The starting design was a 65-residue minibinder modelled with two helices lying against its target, an acylphosphatase from unclassified Elusimicrobiota. All structures and outcomes described here were computed, and none came from an assay.

Target sequence: MVESCHIIFKGRVQGVGFRYTVMDIARTYPVKGFVRNLITGDVEVKVEGEKKIIEDFIKSIEKEMKRYIRKSEIDWGEYSGEFSKFEVRF

Starting design: MMTNREKLRGLINSYEETKRLIRLIEIFGPKGSPEVKKILKNQKEIKKDYEKSIKRMKEKVKAEQ

In silico complex, binder last:
């Protein structure tokens, strides 16, 4: 079952190469969506794919960036089909 | 897997984005707003973190042939 997931990563997550780490990890998972910096200092990820794959993708990010992430706010939603790739957004 | 040169380019782009955001907040942001002041202070700290990250990544790129 394909789903959509919205994650807000909070902590010292900007200034440390977080977005390029997410992109690098995303290359190894069949997921689509984006990662972007928010004005609040948080990092936003929206990702679509098979639920178990998304869960493993998130776990990989959390493992790699453990020292920078204070909190991950995770919200599951309906698959939209709007993404053709995984990309960095402004 | 991203190369160190690709990682450096990403860091520089992020740094330039942060600088542009700071400038926009300084020009257009509501004056006297405690929330805007907090965002601006945080963005300036992020800018400094990018500078440190860029310096470290430049050393990695230079150490490659």
């Amino acid at each position: 079952m394909v789903e959509s997931c919205h994650i807000i990563f909070k902590g010292r997550v900007q200034g440390v190469g977080f977005r390029y780490t997410v992109m690098d990890i995303a290359r190894t998972y069949p997921v689509k969506g984006f990662v972007r910096n928010l004005i609040t200092g948080d990092v936003e990820v929206k990702v679509e794919g098979e639920k178990k794959i998304i869960e493993d993708f998130i776990k990989s990010i959390e493992k790699e960036m453990k020292r920078y992430i204070r909190k991950s706010e995770i919200d599951w939603g309906e698959y939209s089909g709007e993404f053709s790739k995984f990309e960095v957004r402004f | 897997m991203m190369t160190n040169r690709e990682k450096l380019r990403g860091l520089i782009n992020s740094y330039e984005e942060t600088k542009r955001l700071i400038r926009l907040i300084e020009i257009f942001g509501p004056k006297g707003s405690p929330e805007v002041k907090k965002i601006l202070k945080n963005q300036k700290e992020i800018k400094k973190d990018y500078e440190k990250s860029i310096k470290r990544m430049k050393e990695k790129v230079k150490a490659e042939q």

The binder's N-terminal loop and first helix covered R19, Y20 and D24 on a target helix and reached the target's loop residues I39 and F90. Its second helix ran along two target loops, one carrying R12, Q14 and G15, the other I39 and T40. Each round mutated the parent, meaning the best design so far, and was compared with it. Mutated positions always refer to the binder.

The first round changed Q to M at position 43 and Y to H at position 50, both in the second helix. Q43 had hydrogen-bonded to the backbone of target I39, while Y50 had packed against target G15 and hydrogen-bonded to its backbone and to target N37. Following these mutations, the complex was predicted to be far less stable. No reliable pose emerged. Methionine lacks glutamine's amide and histidine lacks tyrosine's reach, so either could have been responsible.

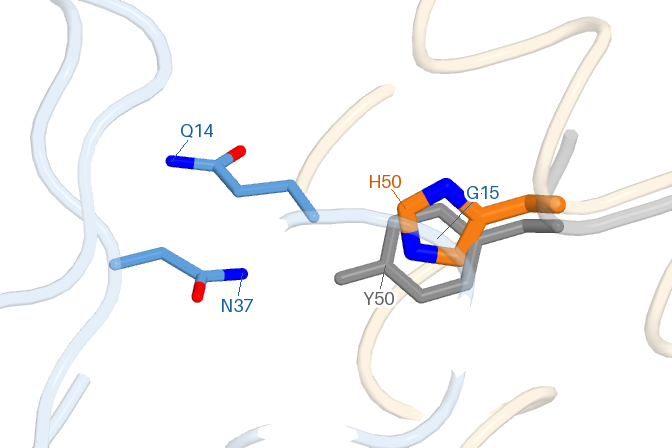
Y to H at position 50 near target Q14, G15 and N37, with the old side chain gray, the new one orange and target residues blue, as in all close-ups. Only one of the repeated predictions is pictured each time, with dashes for its possible hydrogen bonds; the text follows the consensus of the predictions, so the two can differ.

Round 2 changed only Q to F at position 43, replacing the amide that bonded to the backbone of target I39. With F43 in place, the binder appeared in the model to underperform the parent by a wide margin. It could not be placed with confidence, suggesting that a bulky nonpolar ring was no substitute for that hydrogen bond.

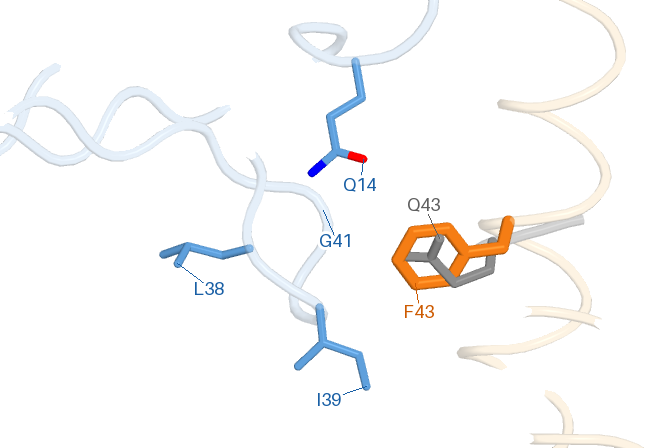
Q to F at position 43, with target Q14, L38, I39 and G41.

Round 3 changed L to V at position 11 and L to H at position 21, both in the first helix. The leucines had rested on target Y20 and I39, respectively. The variant was predicted to be much less able to bind, and it had no dependable pose. Shortening one hydrophobic side chain and making the other polar may have loosened both ends of the helix.

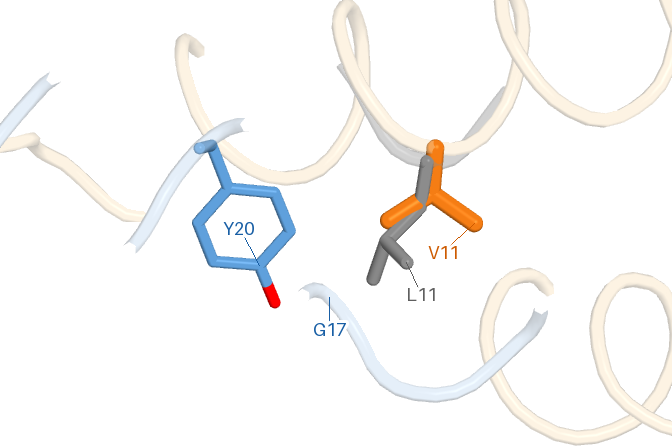
L to V at position 11, with target G17 and Y20.

Round 4 changed I to F at positions 25 and 46. I25, in the first helix, had only grazed target I39, whereas I46, in the second, had packed against target Q14. Introduced into the binder, the pair severely compromised the predicted affinity. The model settled on no clear arrangement, and one or both rings may have been too large for the available space.

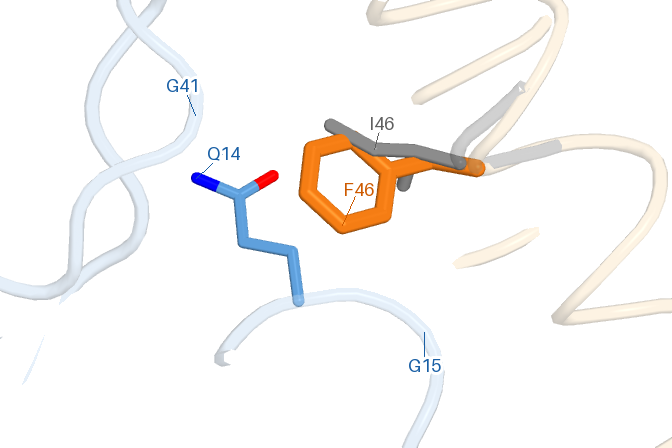
I to F at position 46, laid onto the parent's pose, with target Q14, G15 and G41.

Round 5 changed M to N at position 2, in the N-terminal loop. M2 had lain against target Y20 and D24, with a backbone hydrogen bond to D24. The complex was expected to form less readily. N2 merely brushed target D24 and R27, and the hydrogen bond was gone. Methionine's long nonpolar side chain had probably held the loop in position against the target helix.

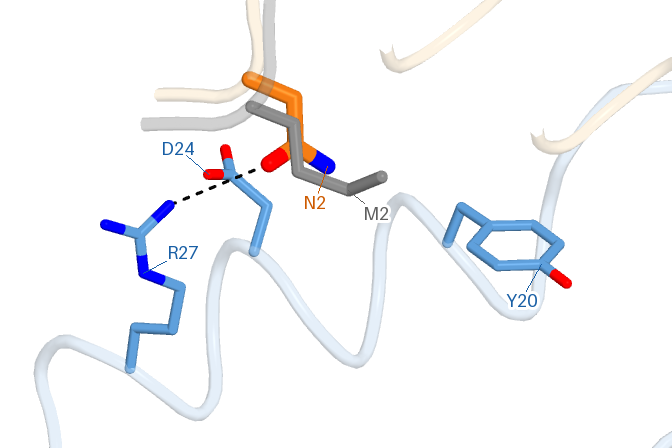
M to N at position 2, with target Y20, D24 and R27.

Round 6 changed Q to L at position 43 and Y to I at position 50, replacing the hydrogen-bonding partners of target I39, G15 and N37. Following these mutations, the modelled complex was far less stable. No trustworthy pose was found. Neither aliphatic side chain can form hydrogen bonds, although round 2 suggested that losing Q43 could have been enough.

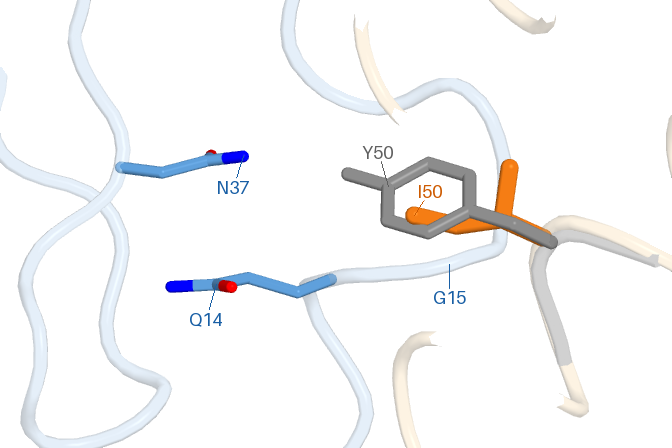
Y to I at position 50, laid onto the parent's pose, with target Q14, G15 and N37.

Round 7 changed K to A at position 7 and D to T at position 49. K7, in the first helix, had packed against target Y20, and D49, in the second, had formed a salt bridge with target R12 while touching G15. With both mutations in place, the binder was predicted to underperform the parent. A7 made no lasting contact, and T49 kept only G15. The lost packing and the lost charge pair were both plausible causes.

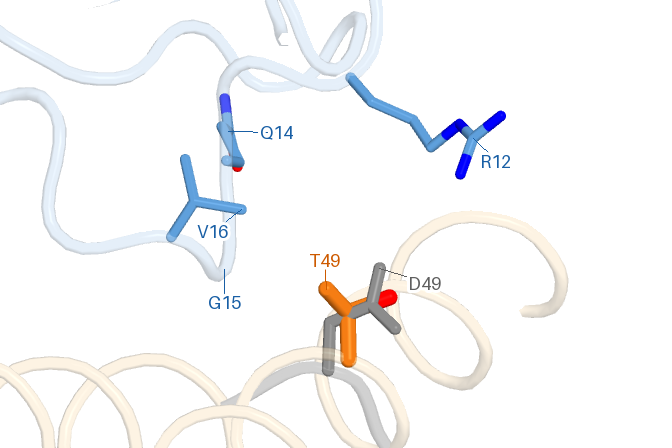
D to T at position 49, with target R12, Q14, G15 and V16.

Round 8 changed N to E at position 42, where the second helix had made a hydrogen bond to the backbone of target T40. The mutation was predicted to leave the binder less able to bind. E42 hardly reached T40. A carboxylate may have been poorly suited to lying against this uncharged stretch of loop.

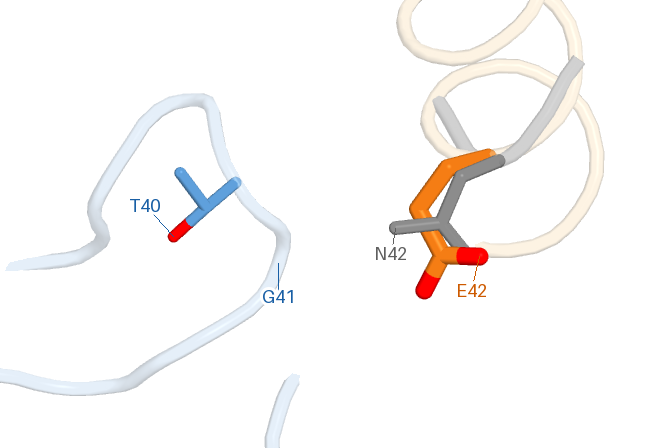
N to E at position 42, with target T40 and G41.

Round 9 changed M to G at position 1 and N to I at position 13. M1 had skimmed target D24 and R27, and N13, in the first helix, had made no persistent target contact. Together the mutations improved the predicted affinity, and this variant became the parent. G1 remained peripheral, but I13 packed against target F90. That new hydrophobic contact was the likelier source of the gain, though it was not tested alone.

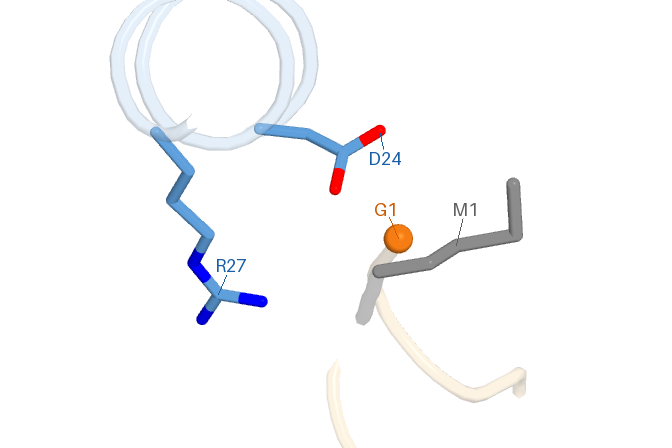
M to G at position 1, with target D24 and R27.

Round 10 changed G to H at position 1 and E to F at position 17. G1 had lightly touched target D24 and R27, while E17, in the first helix, had paired with target R19 and packed against F90. The complex was expected to form less readily. H1 stayed marginal and F17 found no steady partner. Binder K7 gained a salt bridge to target D24, but binder Y50 lost its bond to the G15 backbone. Removing the charge opposite R19 probably outweighed the new pairing.

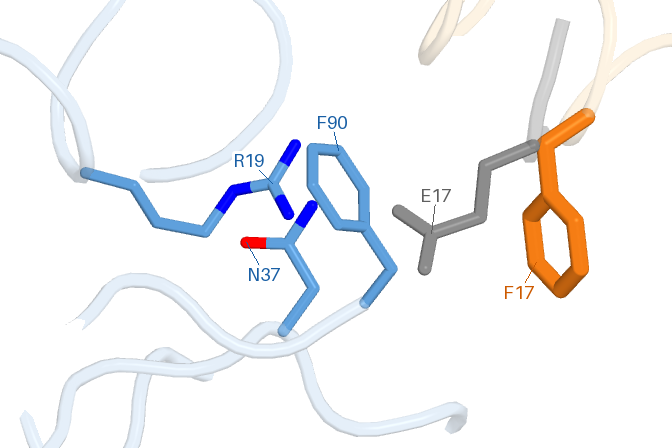
E to F at position 17, with target R19, N37 and F90.

Round 11 changed G to M at position 1, at the fringe of target D24 and R27, and I to K at position 13, which had rested on target F90. Following these mutations, the computed complex was less stable. M1 made only glancing contact, K13 still lay against F90, and binder Y50 again lost its bond to G15. A charged lysine may have suited the aromatic ring less well than isoleucine, but the restored methionine could not be ruled out.

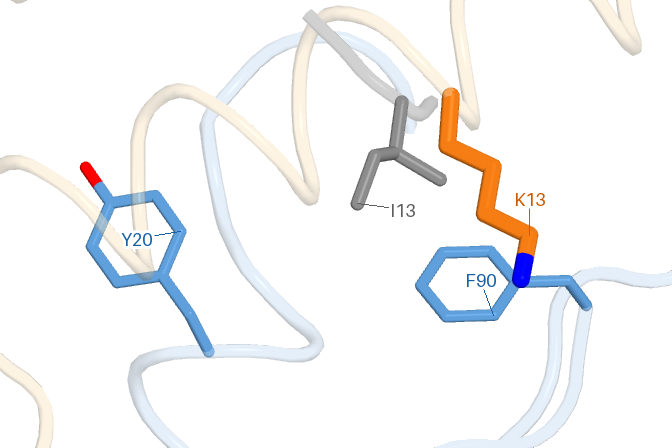
I to K at position 13, with target Y20 and F90.

Round 12 changed E to S at position 17 and Y to M at position 50. E17 had engaged target R19 and F90, and Y50 had engaged target G15 and N37. With these mutations in place, the binder appeared in the prediction to fall far short of the parent. Its pose was unresolved, possibly because both helices gave up a polar anchor at once.

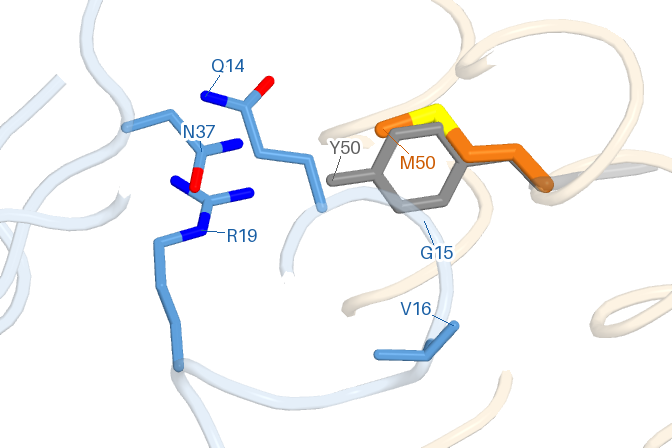
Y to M at position 50, with target Q14, G15, V16, R19 and N37.

Round 13 changed Q to E at position 43, the hydrogen-bonding partner of the target I39 backbone. The variant was predicted to be much less able to bind. No credible pose remained. Glutamate has nearly glutamine's shape but is charged and cannot donate a hydrogen bond. Since every replacement tried here lacked the amide, the result suggested that Q43 served as a donor to a backbone carbonyl.

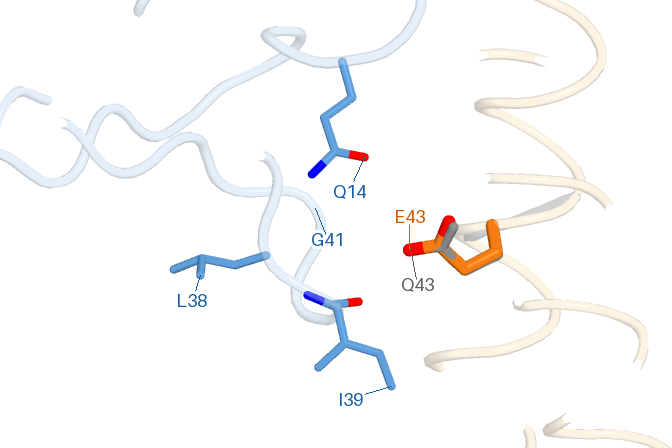
Q to E at position 43, laid onto the parent's pose, with target Q14, L38, I39 and G41.

Round 14 changed S to G at position 14 and N to I at position 42. S14, in the first helix, had hydrogen-bonded to target R19, and N42 in this parent only grazed target T40 and G41. Introduced together, the mutations greatly improved the predicted affinity, and both were carried forward. G14 made little contact with R19, I42 packed against T40, and binder L11 gained contact with target V16, while binder Y50 lost its bonds to G15 and N37. Glycine may have let the helix settle closer and isoleucine may have supplied a better nonpolar fit, but their contributions were not separated.

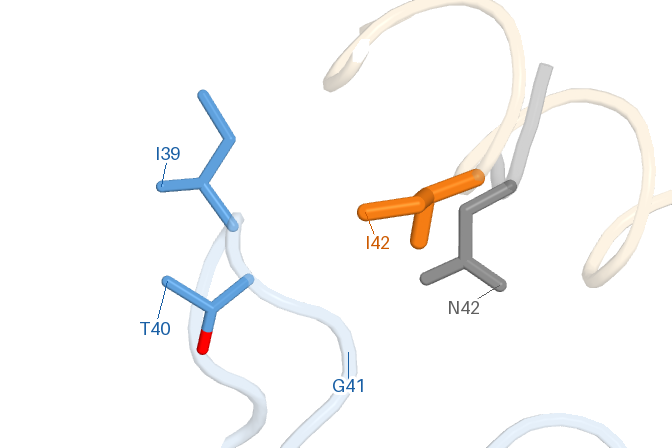
N to I at position 42, with target I39, T40 and G41.

Round 15 changed L to N at position 11 and S to D at position 53. L11 had packed against target V16, and S53, in the second helix, had bonded to the backbone of target G15. The complex was expected to form far less readily. N11 only brushed target G17 and Y20, D53 only brushed G15, V16 and G17, and binder I42 no longer packed against T40. Both new side chains probably fitted this loop poorly, one lacking hydrophobic bulk and the other trading a small hydroxyl for a charge.

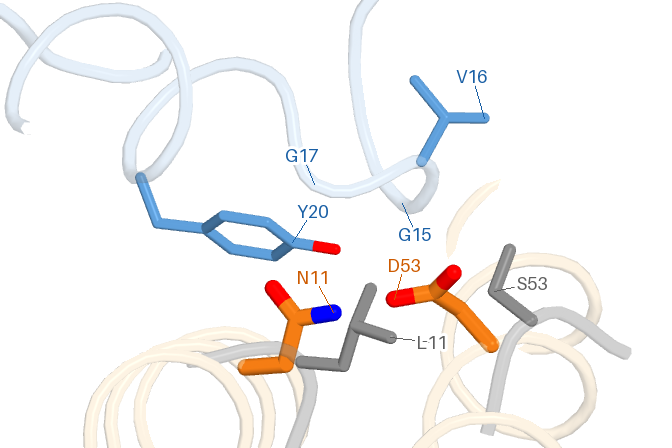
L to N at position 11 and S to D at position 53, with target G15, V16, G17 and Y20.

Round 16 changed G to V at position 14 and I to Y at position 46. G14 had sat at the edge of target R19, and I46 against target Q14. Following these mutations, the complex was predicted to be far less stable. The binder could not be reliably positioned. Both mutations added bulk, so crowding was a plausible cause, as with the aromatic ring tried at position 46 in round 4.

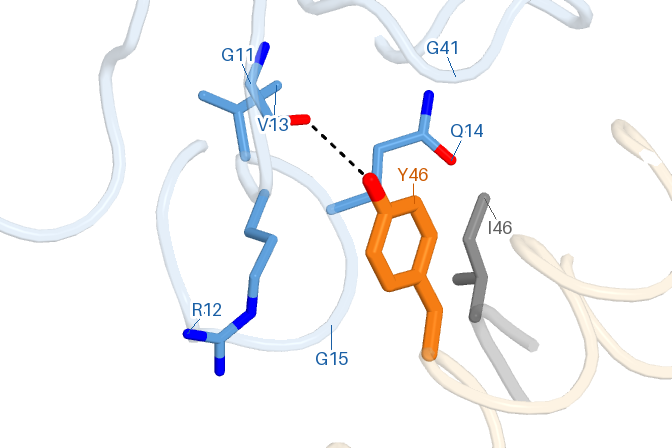
I to Y at position 46, with target G11, R12, V13, Q14, G15 and G41.

Round 17 changed G to F at position 10, a site in the first helix that had scarcely touched target Y20. With F10 in place, the binder was predicted to outbind the parent, which it replaced. The ring packed against target Y20, V88 and F90. Binder Y50 gained hydrogen bonds to target R19 and N37, while the packing of binder L11 on V16 and of I42 on T40 was lost. Phenylalanine probably filled a hydrophobic space that glycine had left empty.

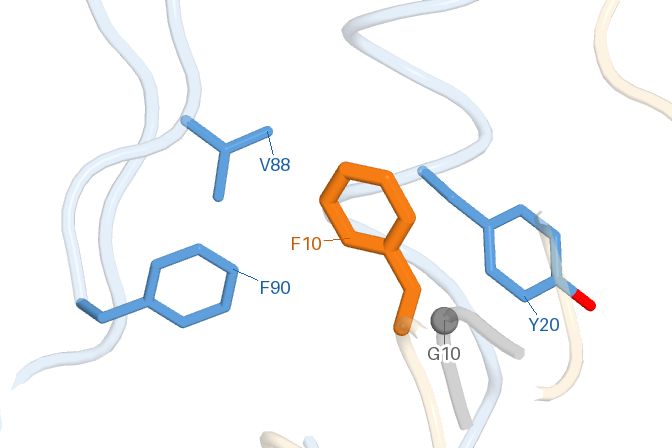
G to F at position 10, with target Y20, V88 and F90.

Round 18 changed L to F at position 11 and Y to F at position 50. L11 had packed against target Y20, and Y50 had rested on target G15 while bonding to R19 and N37. The variant was predicted to be less able to bind. F11 spread across target V16, G17 and Y20, and F50 kept G15 but lost both hydrogen bonds. The missing hydroxyl may have been the cost, although round 14 had improved despite losing Y50's bonds, so strain from the larger F11 was also possible.

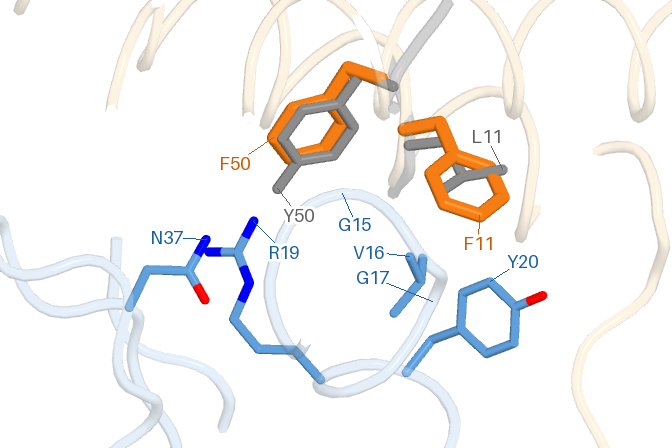
L to F at position 11 and Y to F at position 50, with target G15, V16, G17, R19, Y20 and N37.

The best design was therefore that of round 17, which differed from the start by G1, F10, I13, G14 and I42. Its interface was modelled with confidence, and it was predicted to bind far better than the starting design.

Final design: GMTNREKLRFLIIGYEETKRLIRLIEIFGPKGSPEVKKILKIQKEIKKDYEKSIKRMKEKVKAEQ

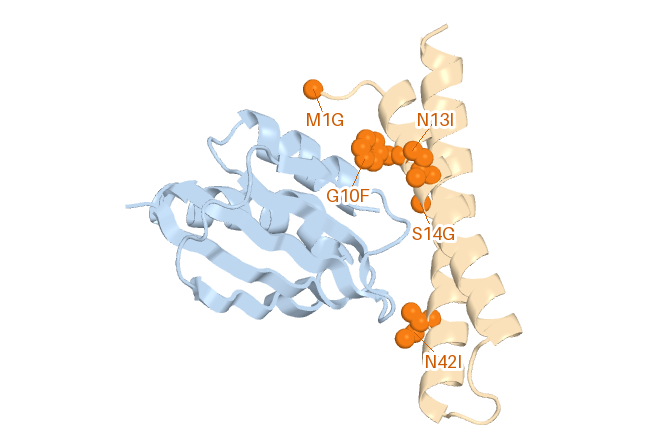
The whole final complex, with the target pale blue, the binder pale orange and side chains that differ from the start as orange spheres.

Overall, the predictions favored hydrophobic coverage of target Y20, V88 and F90, provided by an aromatic ring at binder position 10 and by M2, L11, I13 and the long side chain of K7. They also favored medium-sized aliphatic residues at positions 21 and 46, against target I39 and Q14, and glycine at position 14 combined with isoleucine at 42. The preferred polar contacts were glutamine at 43 for the target I39 backbone, acidic residues at 17 and 49 for target R19 and R12, serine at 53 for the G15 backbone, and tyrosine at 50 beside G15, R19 and N37.

The clearest things to avoid were replacing Q43, shortening M2 to a polar residue and placing an acid at position 42. Added bulk at positions 14 and 46, polar residues at 11 and 21, and loss of either acidic anchor were also disfavored in the predictions, though only in paired mutations.